Antibody Fv designs against a SWIM-type domain-containing protein

Target (possibly a single domain of the protein): MHSSVIGKIEKANRYARETDRISMDRLSVTFRGDNDTHRVSLEAETWNCNCHYFQSWQTCAHILALQKVLGGMLPEGAQTSLFPSAPESTTLAEPSRA

Starting Fv: VH: EVQLVESGGGLVQPGGSLRLSCAASGFTISDDIMHWVRQAPGKGLEWVASISPELELASYADSVKGRFTISADTSKNTAYLQMNSLRAEDTAVYYCARWTPDKNKKKKSPIIKMYWGQGTLVTVSS VL: DIQMTQSPSSLSASVGDRVTITCRASQSINNNLAWYQQKPGKAPKLLIYSASSLESGVPSRFSGSRSGTDFTLTISSLQPEDFATYYCQQNDLYLPLTFGQGTKVEIK

The site combined helical residues of the target (Y53, S56, W57, A61, L64) with loop residues (C60, L82, F83, P84, T91, A93). In the starting design, CDR-H1 and CDR-H3 gathered around target W57, CDR-L3 lay against target L82 to P84, and CDR-H2 reached from target Y53 across to T91 and A93. Residues labelled heavy or light belong to the antibody, numbered sequentially along each chain. Every structure and every shift in binding here was computed, and none was measured. Each mutant was built on the incumbent, the best design up to that point.

1. Heavy A58T was paired with light L93A. Heavy A58 had a backbone-to-backbone hydrogen bond with target T91, and light L93 rested against target L82. Relative to the starting design, the pair made a predicted equivalent binder, and neither change was kept. The threonine only brushed target A93, and the alanine had no lasting contact. Both original contacts were apparently dispensable here.

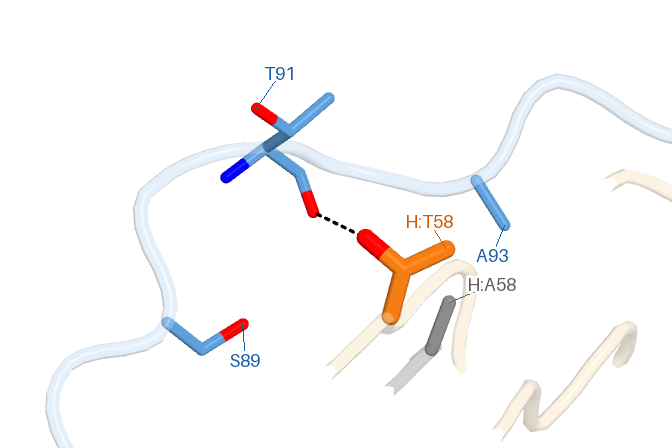
Heavy A58T near target S89, T91 and A93, with the old side chain gray, the new one orange and target residues blue. These views use one predicted model apiece and draw its polar contacts as dashes; the text goes by what most predictions agree on, which may be fewer bonds.

2. Heavy S52A was paired with light Y94P. Heavy S52 had grazed target Y53, while light Y94 lay against target P84. The mutant was predicted to perform better than the incumbent and replaced it. Both new residues met target F83, and the proline also reached L82. Heavy S59 gained contact with target F83, and heavy W99 with target W57. Compact nonpolar side chains probably suited this hydrophobic patch, though the credit could not be divided between them.

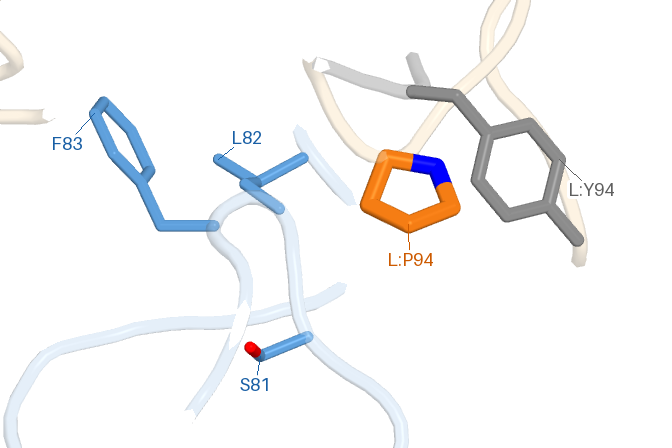
Light Y94P with target S81, L82 and F83, the old binder superposed on the new pose.

3. Light P96Y replaced a CDR-L3 proline that had no regular contact with the target. Predicted binding came out weaker than for the incumbent, so the proline stayed. The tyrosine found no partner either. Heavy D31 gained a hydrogen bond to target H52 and heavy L55 reached target F83, but heavy S59 lost its contacts with target F83 and S89. The effect looked indirect, perhaps from fitting a large ring among the antibody's own loops.

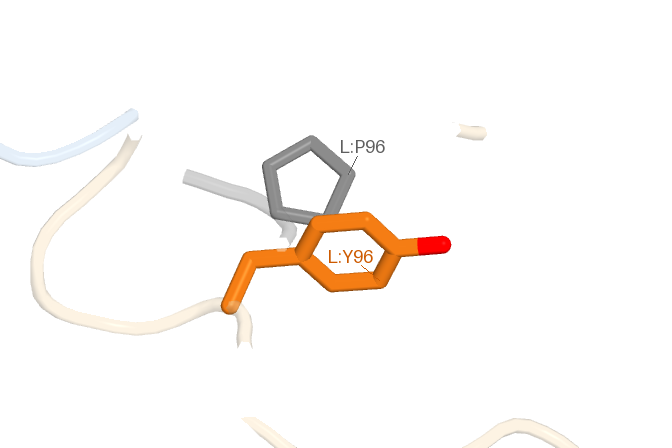
Light P96Y, with no target residue near enough to be drawn.

4. Heavy L55S was combined with heavy P110N. The leucine had nestled among target Y53, C60, A61 and L64, and the proline lay against target W57 and Q58. The mutant showed a large loss of predicted affinity and was dropped. It could not be placed reliably on the target. Putting polar side chains at two largely nonpolar contacts was the likely cause, with the share of each unknown.

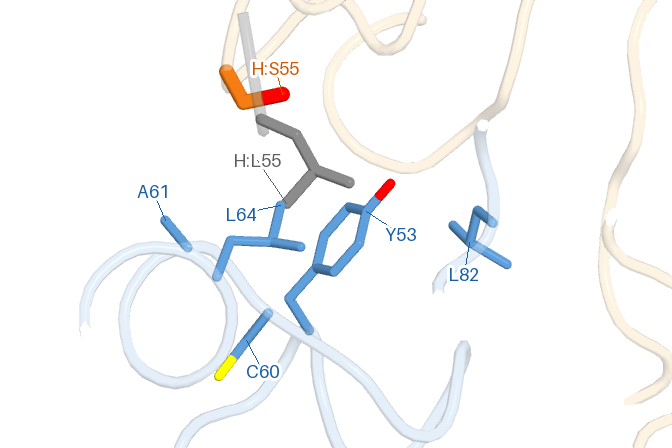
Heavy L55S with target Y53, C60, A61, L64 and L82, the mutant superposed on the earlier design's pose.

5. Heavy I33M altered a CDR-H1 residue that touched target W57. The complex was expected to form less readily, and isoleucine was retained. Methionine reached target W57, F83 and P84, but heavy A58 and S59 lost their hydrogen bonds to the backbone of target T91 and S89. The longer side chain may have pushed the partners out of register, so that touching more residues brought no benefit.

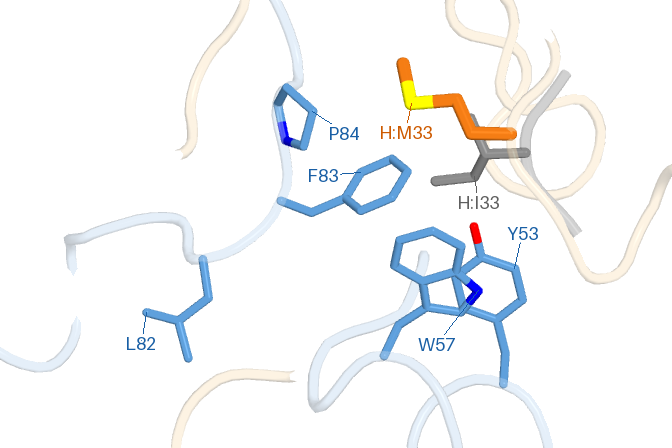
Heavy I33M among target Y53, W57, L82, F83 and P84.

6. Heavy P101N replaced a CDR-H3 proline that sat against target S56 and W57. It made the Fv a poorer predicted binder than the incumbent and was not kept. Asparagine touched only target S56, and heavy P110 also came away from target W57. The proline probably both covered the tryptophan and stiffened the loop, which a flexible polar residue would do less well.

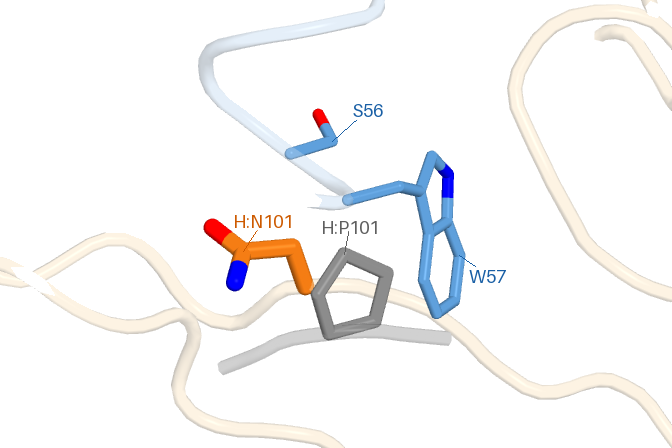
Heavy P101N beside target S56 and W57.

7. Heavy L55W was combined with heavy W99L. The leucine had occupied the pocket lined by target Y53, C60, A61 and L64, and the tryptophan touched target W57. This mutant was predicted to perform far worse than the incumbent and was discarded. No trustworthy model of the complex emerged. An indole may have been too large for the pocket, but the second change prevented a firm assignment.

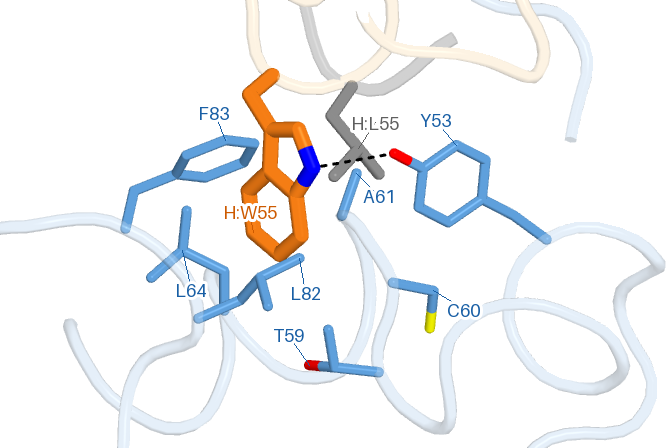
Heavy L55W with target Y53, C60, A61, L64, L82 and F83.

8. Heavy A52T was paired with heavy I112F. The alanine had contacted target F83, and the isoleucine target W57. Computed binding came out much weaker than for the incumbent, and both changes were rejected. The binding position was left uncertain. Each change added bulk against a target aromatic ring, so crowding at either place was plausible.

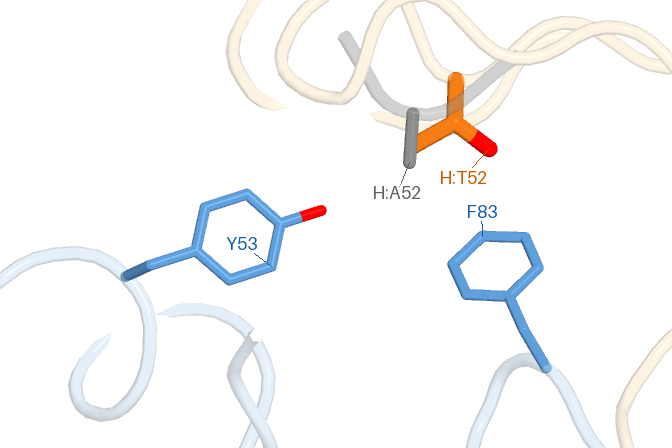
Heavy A52T near target Y53 and F83.

9. Heavy L57K put a charge on a CDR-H2 position that leaned on target F83. The result was a loss of predicted affinity, and leucine stayed. Lysine still touched target F83, but the Fv shifted, breaking the backbone hydrogen bonds from heavy E56 and A58 to target A93 and T91. Its aliphatic stem could probably imitate leucine, while its charged tip was harder to accommodate.

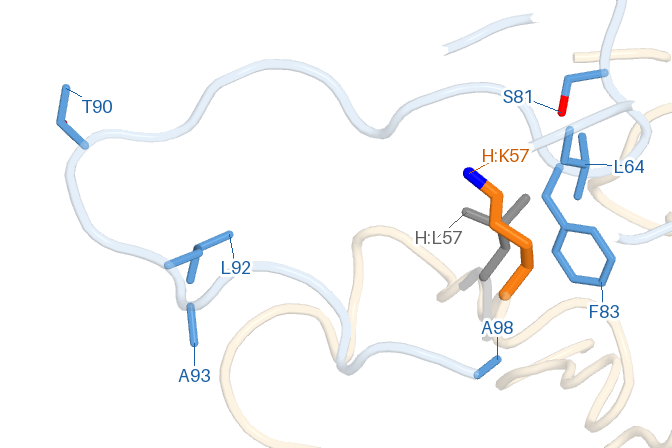
Heavy L57K with target L64, F83, T90, L92 and A93.

10. Heavy E56N was combined with heavy L57P. The backbone of heavy E56 had bonded to that of target A93, and heavy L57 contacted target F83. The complex was predicted to form far less readily, and the incumbent stood. The mutant gave no dependable binding geometry. Proline could have distorted CDR-H2 while removing the leucine's nonpolar contact, although the asparagine may also have contributed.

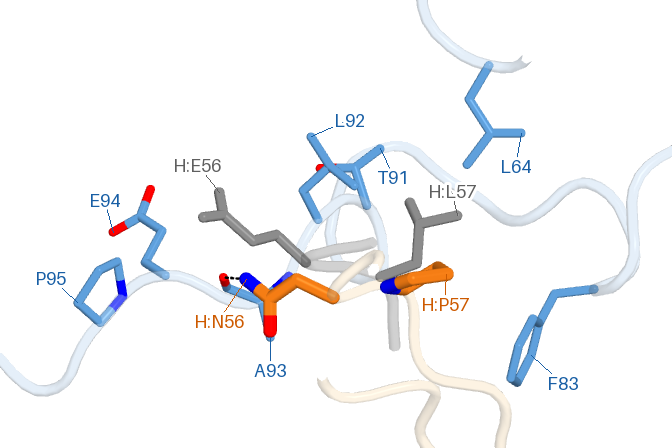
Heavy L57P and E56N with target F83, T91, L92 and A93.

11. Heavy E56Y was paired with heavy K103Y. Heavy E56 had its backbone bond to target A93, and heavy K103 only skimmed target S56. Relative to the incumbent, the pair made a poorer modelled binder and was set aside. Heavy Y103 met target Q55 and Q58, hydrogen bonding to the latter, while heavy Y56 touched target T90, L92 and A93 only lightly. Heavy A58, S59 and K65 lost hydrogen bonds to the target backbone, which may have outweighed the new contacts.

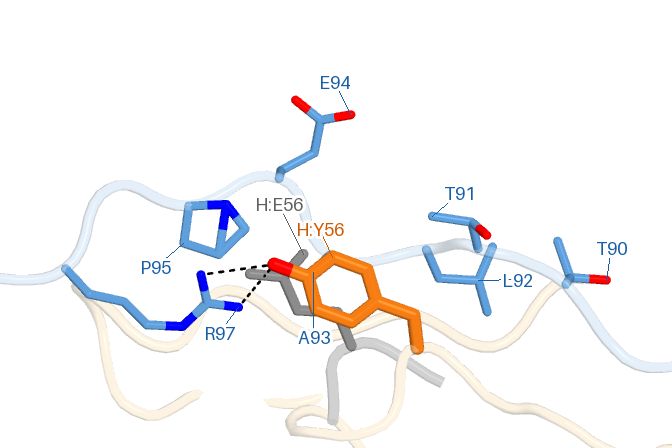
Heavy E56Y alongside target T90, T91, L92 and A93.

12. Heavy E54D was paired with light P94Q. The glutamate had lain against target Y53, and the proline against target L82 and F83. The mutant was expected to perform worse than the incumbent and was not carried forward. Aspartate preserved the contact with target Y53, whereas glutamine met target P84 instead of L82 and F83. Heavy W99 also left target W57. Uncovering the hydrophobic pair seemed the likelier cause, but it was not tested alone.

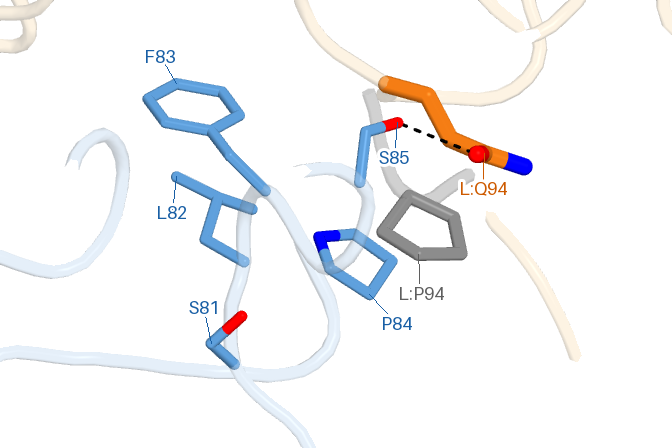
Light P94Q with target L82, F83 and P84.

13. Light D92K reversed the charge of a CDR-L3 residue with no persistent target contact. Predicted binding came out stronger, and this mutant became the incumbent. The lysine had no persistent contact either, and heavy K65 moved off target E88. The contacts did not explain the gain, which might have reflected longer-range electrostatics or loop conformation.

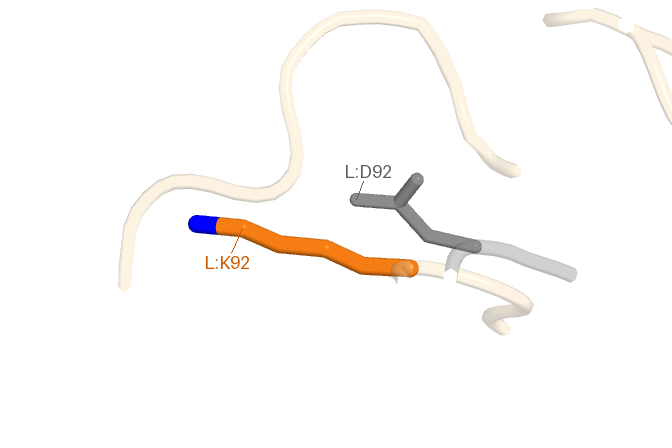
Light D92K, with no target residue within drawing range.

14. Light P96Y was tried again, now alongside light K92, where the proline still made no regular target contact. It gave a large loss of predicted affinity and was rejected. The tyrosine and light L93 both reached target P84, but light P94 lost that contact, heavy A52 left target F83, and heavy P110 left target W57. The added ring seemed to disturb the packing around both target aromatics.

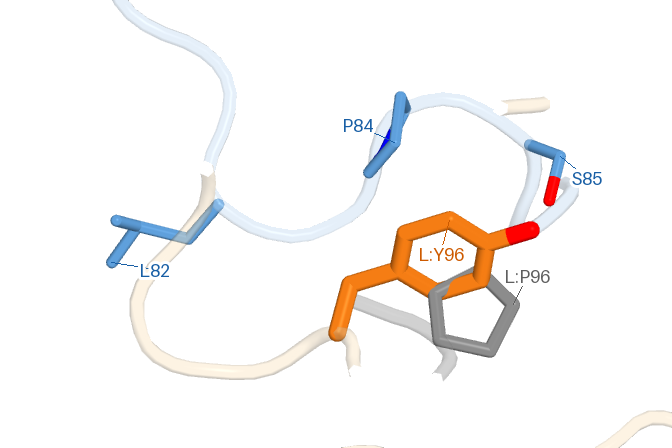
Light P96Y near target L82, P84 and S85.

15. Heavy W99L was combined with light P94Q. The tryptophan had touched target W57, and the proline spanned target L82, F83 and P84. The complex was predicted to form less readily, and the incumbent remained. Leucine still met target W57, but glutamine barely reached target P84. The Fv shifted, and light L95 lost a backbone hydrogen bond with target L82. As in mutant 12, this suggested that the proline helped seat CDR-L3.

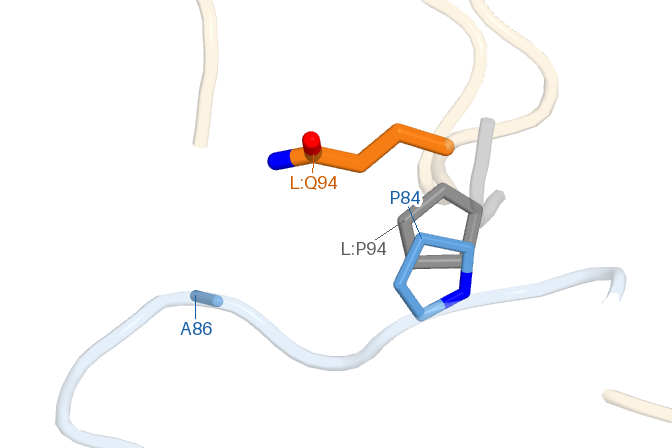
Light P94Q with target P84 and A86, the old binder superposed on the new pose.

16. Heavy W99L was combined with light P96Y. The tryptophan had contacted target W57, while the proline had no stable target partner. Together the changes made a better predicted binder, which became the incumbent. Leucine grazed target W57, and tyrosine grazed target P87 and T91. Heavy I33 and L55 took up contact with target F83 as heavy A52 and S59 gave it up, and heavy E56 came close to the like-charged target D34. Only heavy W99L separated this mutant from mutant 14, so the smaller leucine may have made room for the tyrosine.

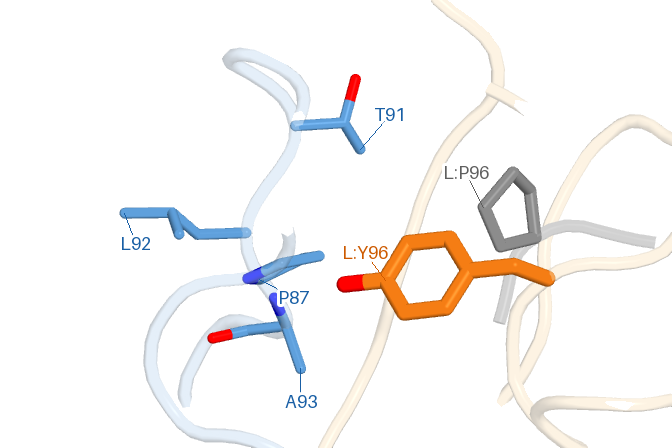
Light P96Y with target P87, T91, L92 and A93, the old binder superposed on the new pose.

17. Heavy D32G was paired with heavy L55F. The aspartate had marginal contact with target Y53 and W57, and the leucine met target Y53, C60, A61, L64 and F83. The mutant was predicted to perform far worse than the incumbent and was dropped. Its placement on the target was unreliable. Phenylalanine may have fitted the leucine's pocket poorly, and glycine may have loosened CDR-H1.

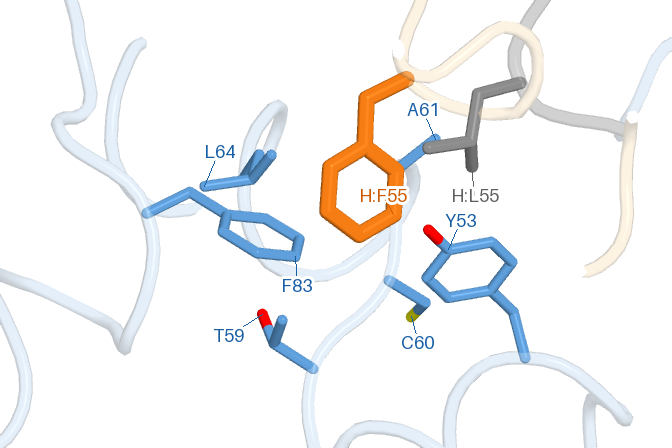
Heavy L55F with target Y53, C60, A61, L64 and F83.

The best design overall was mutant 16, carrying heavy S52A and W99L and light D92K, Y94P and P96Y. It was predicted to bind far better than the starting Fv, with a confidently modelled interface.

Final Fv: VH: EVQLVESGGGLVQPGGSLRLSCAASGFTISDDIMHWVRQAPGKGLEWVASIAPELELASYADSVKGRFTISADTSKNTAYLQMNSLRAEDTAVYYCARLTPDKNKKKKSPIIKMYWGQGTLVTVSS VL: DIQMTQSPSSLSASVGDRVTITCRASQSINNNLAWYQQKPGKAPKLLIYSASSLESGVPSRFSGSRSGTDFTLTISSLQPEDFATYYCQQNKLPLYLTFGQGTKVEIK

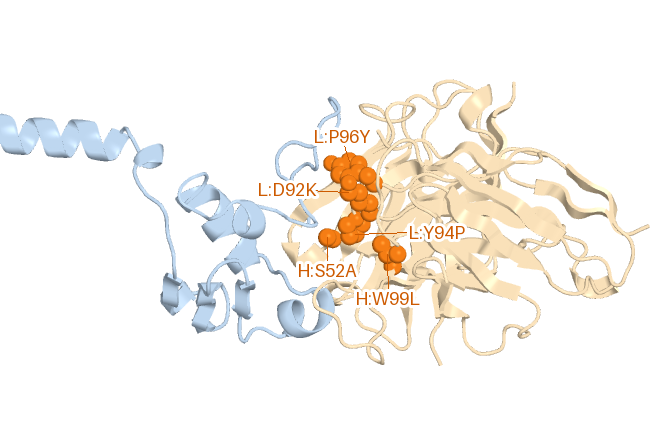
The whole final complex, with the target pale blue, the binder pale orange and side chains that differ from the start as orange spheres.

The predictions favored closely fitting nonpolar side chains around target W57 and F83. In the final design, target W57 was surrounded by heavy I33, P101, P110 and I112 and light P94, while heavy D31 hydrogen bonded to target W57 and H52. Target L82 to P84 was covered by light L93, P94 and L95, with heavy I33, L55 and L57 also meeting target F83. Single changes supported isoleucine at heavy 33, leucine at heavy 57 and proline at heavy 101, as well as lysine at light 92, away from direct contact.

The pocket at target Y53, C60, A61 and L64 appeared to want leucine at heavy 55, since mutants with smaller polar or larger aromatic replacements all fared far worse, though each carried a second change. The predictions also argued against polar or charged substitutions at the hydrophobic contacts, extra bulk beside the target's aromatic rings, and tyrosine at light 96 unless heavy W99L came with it.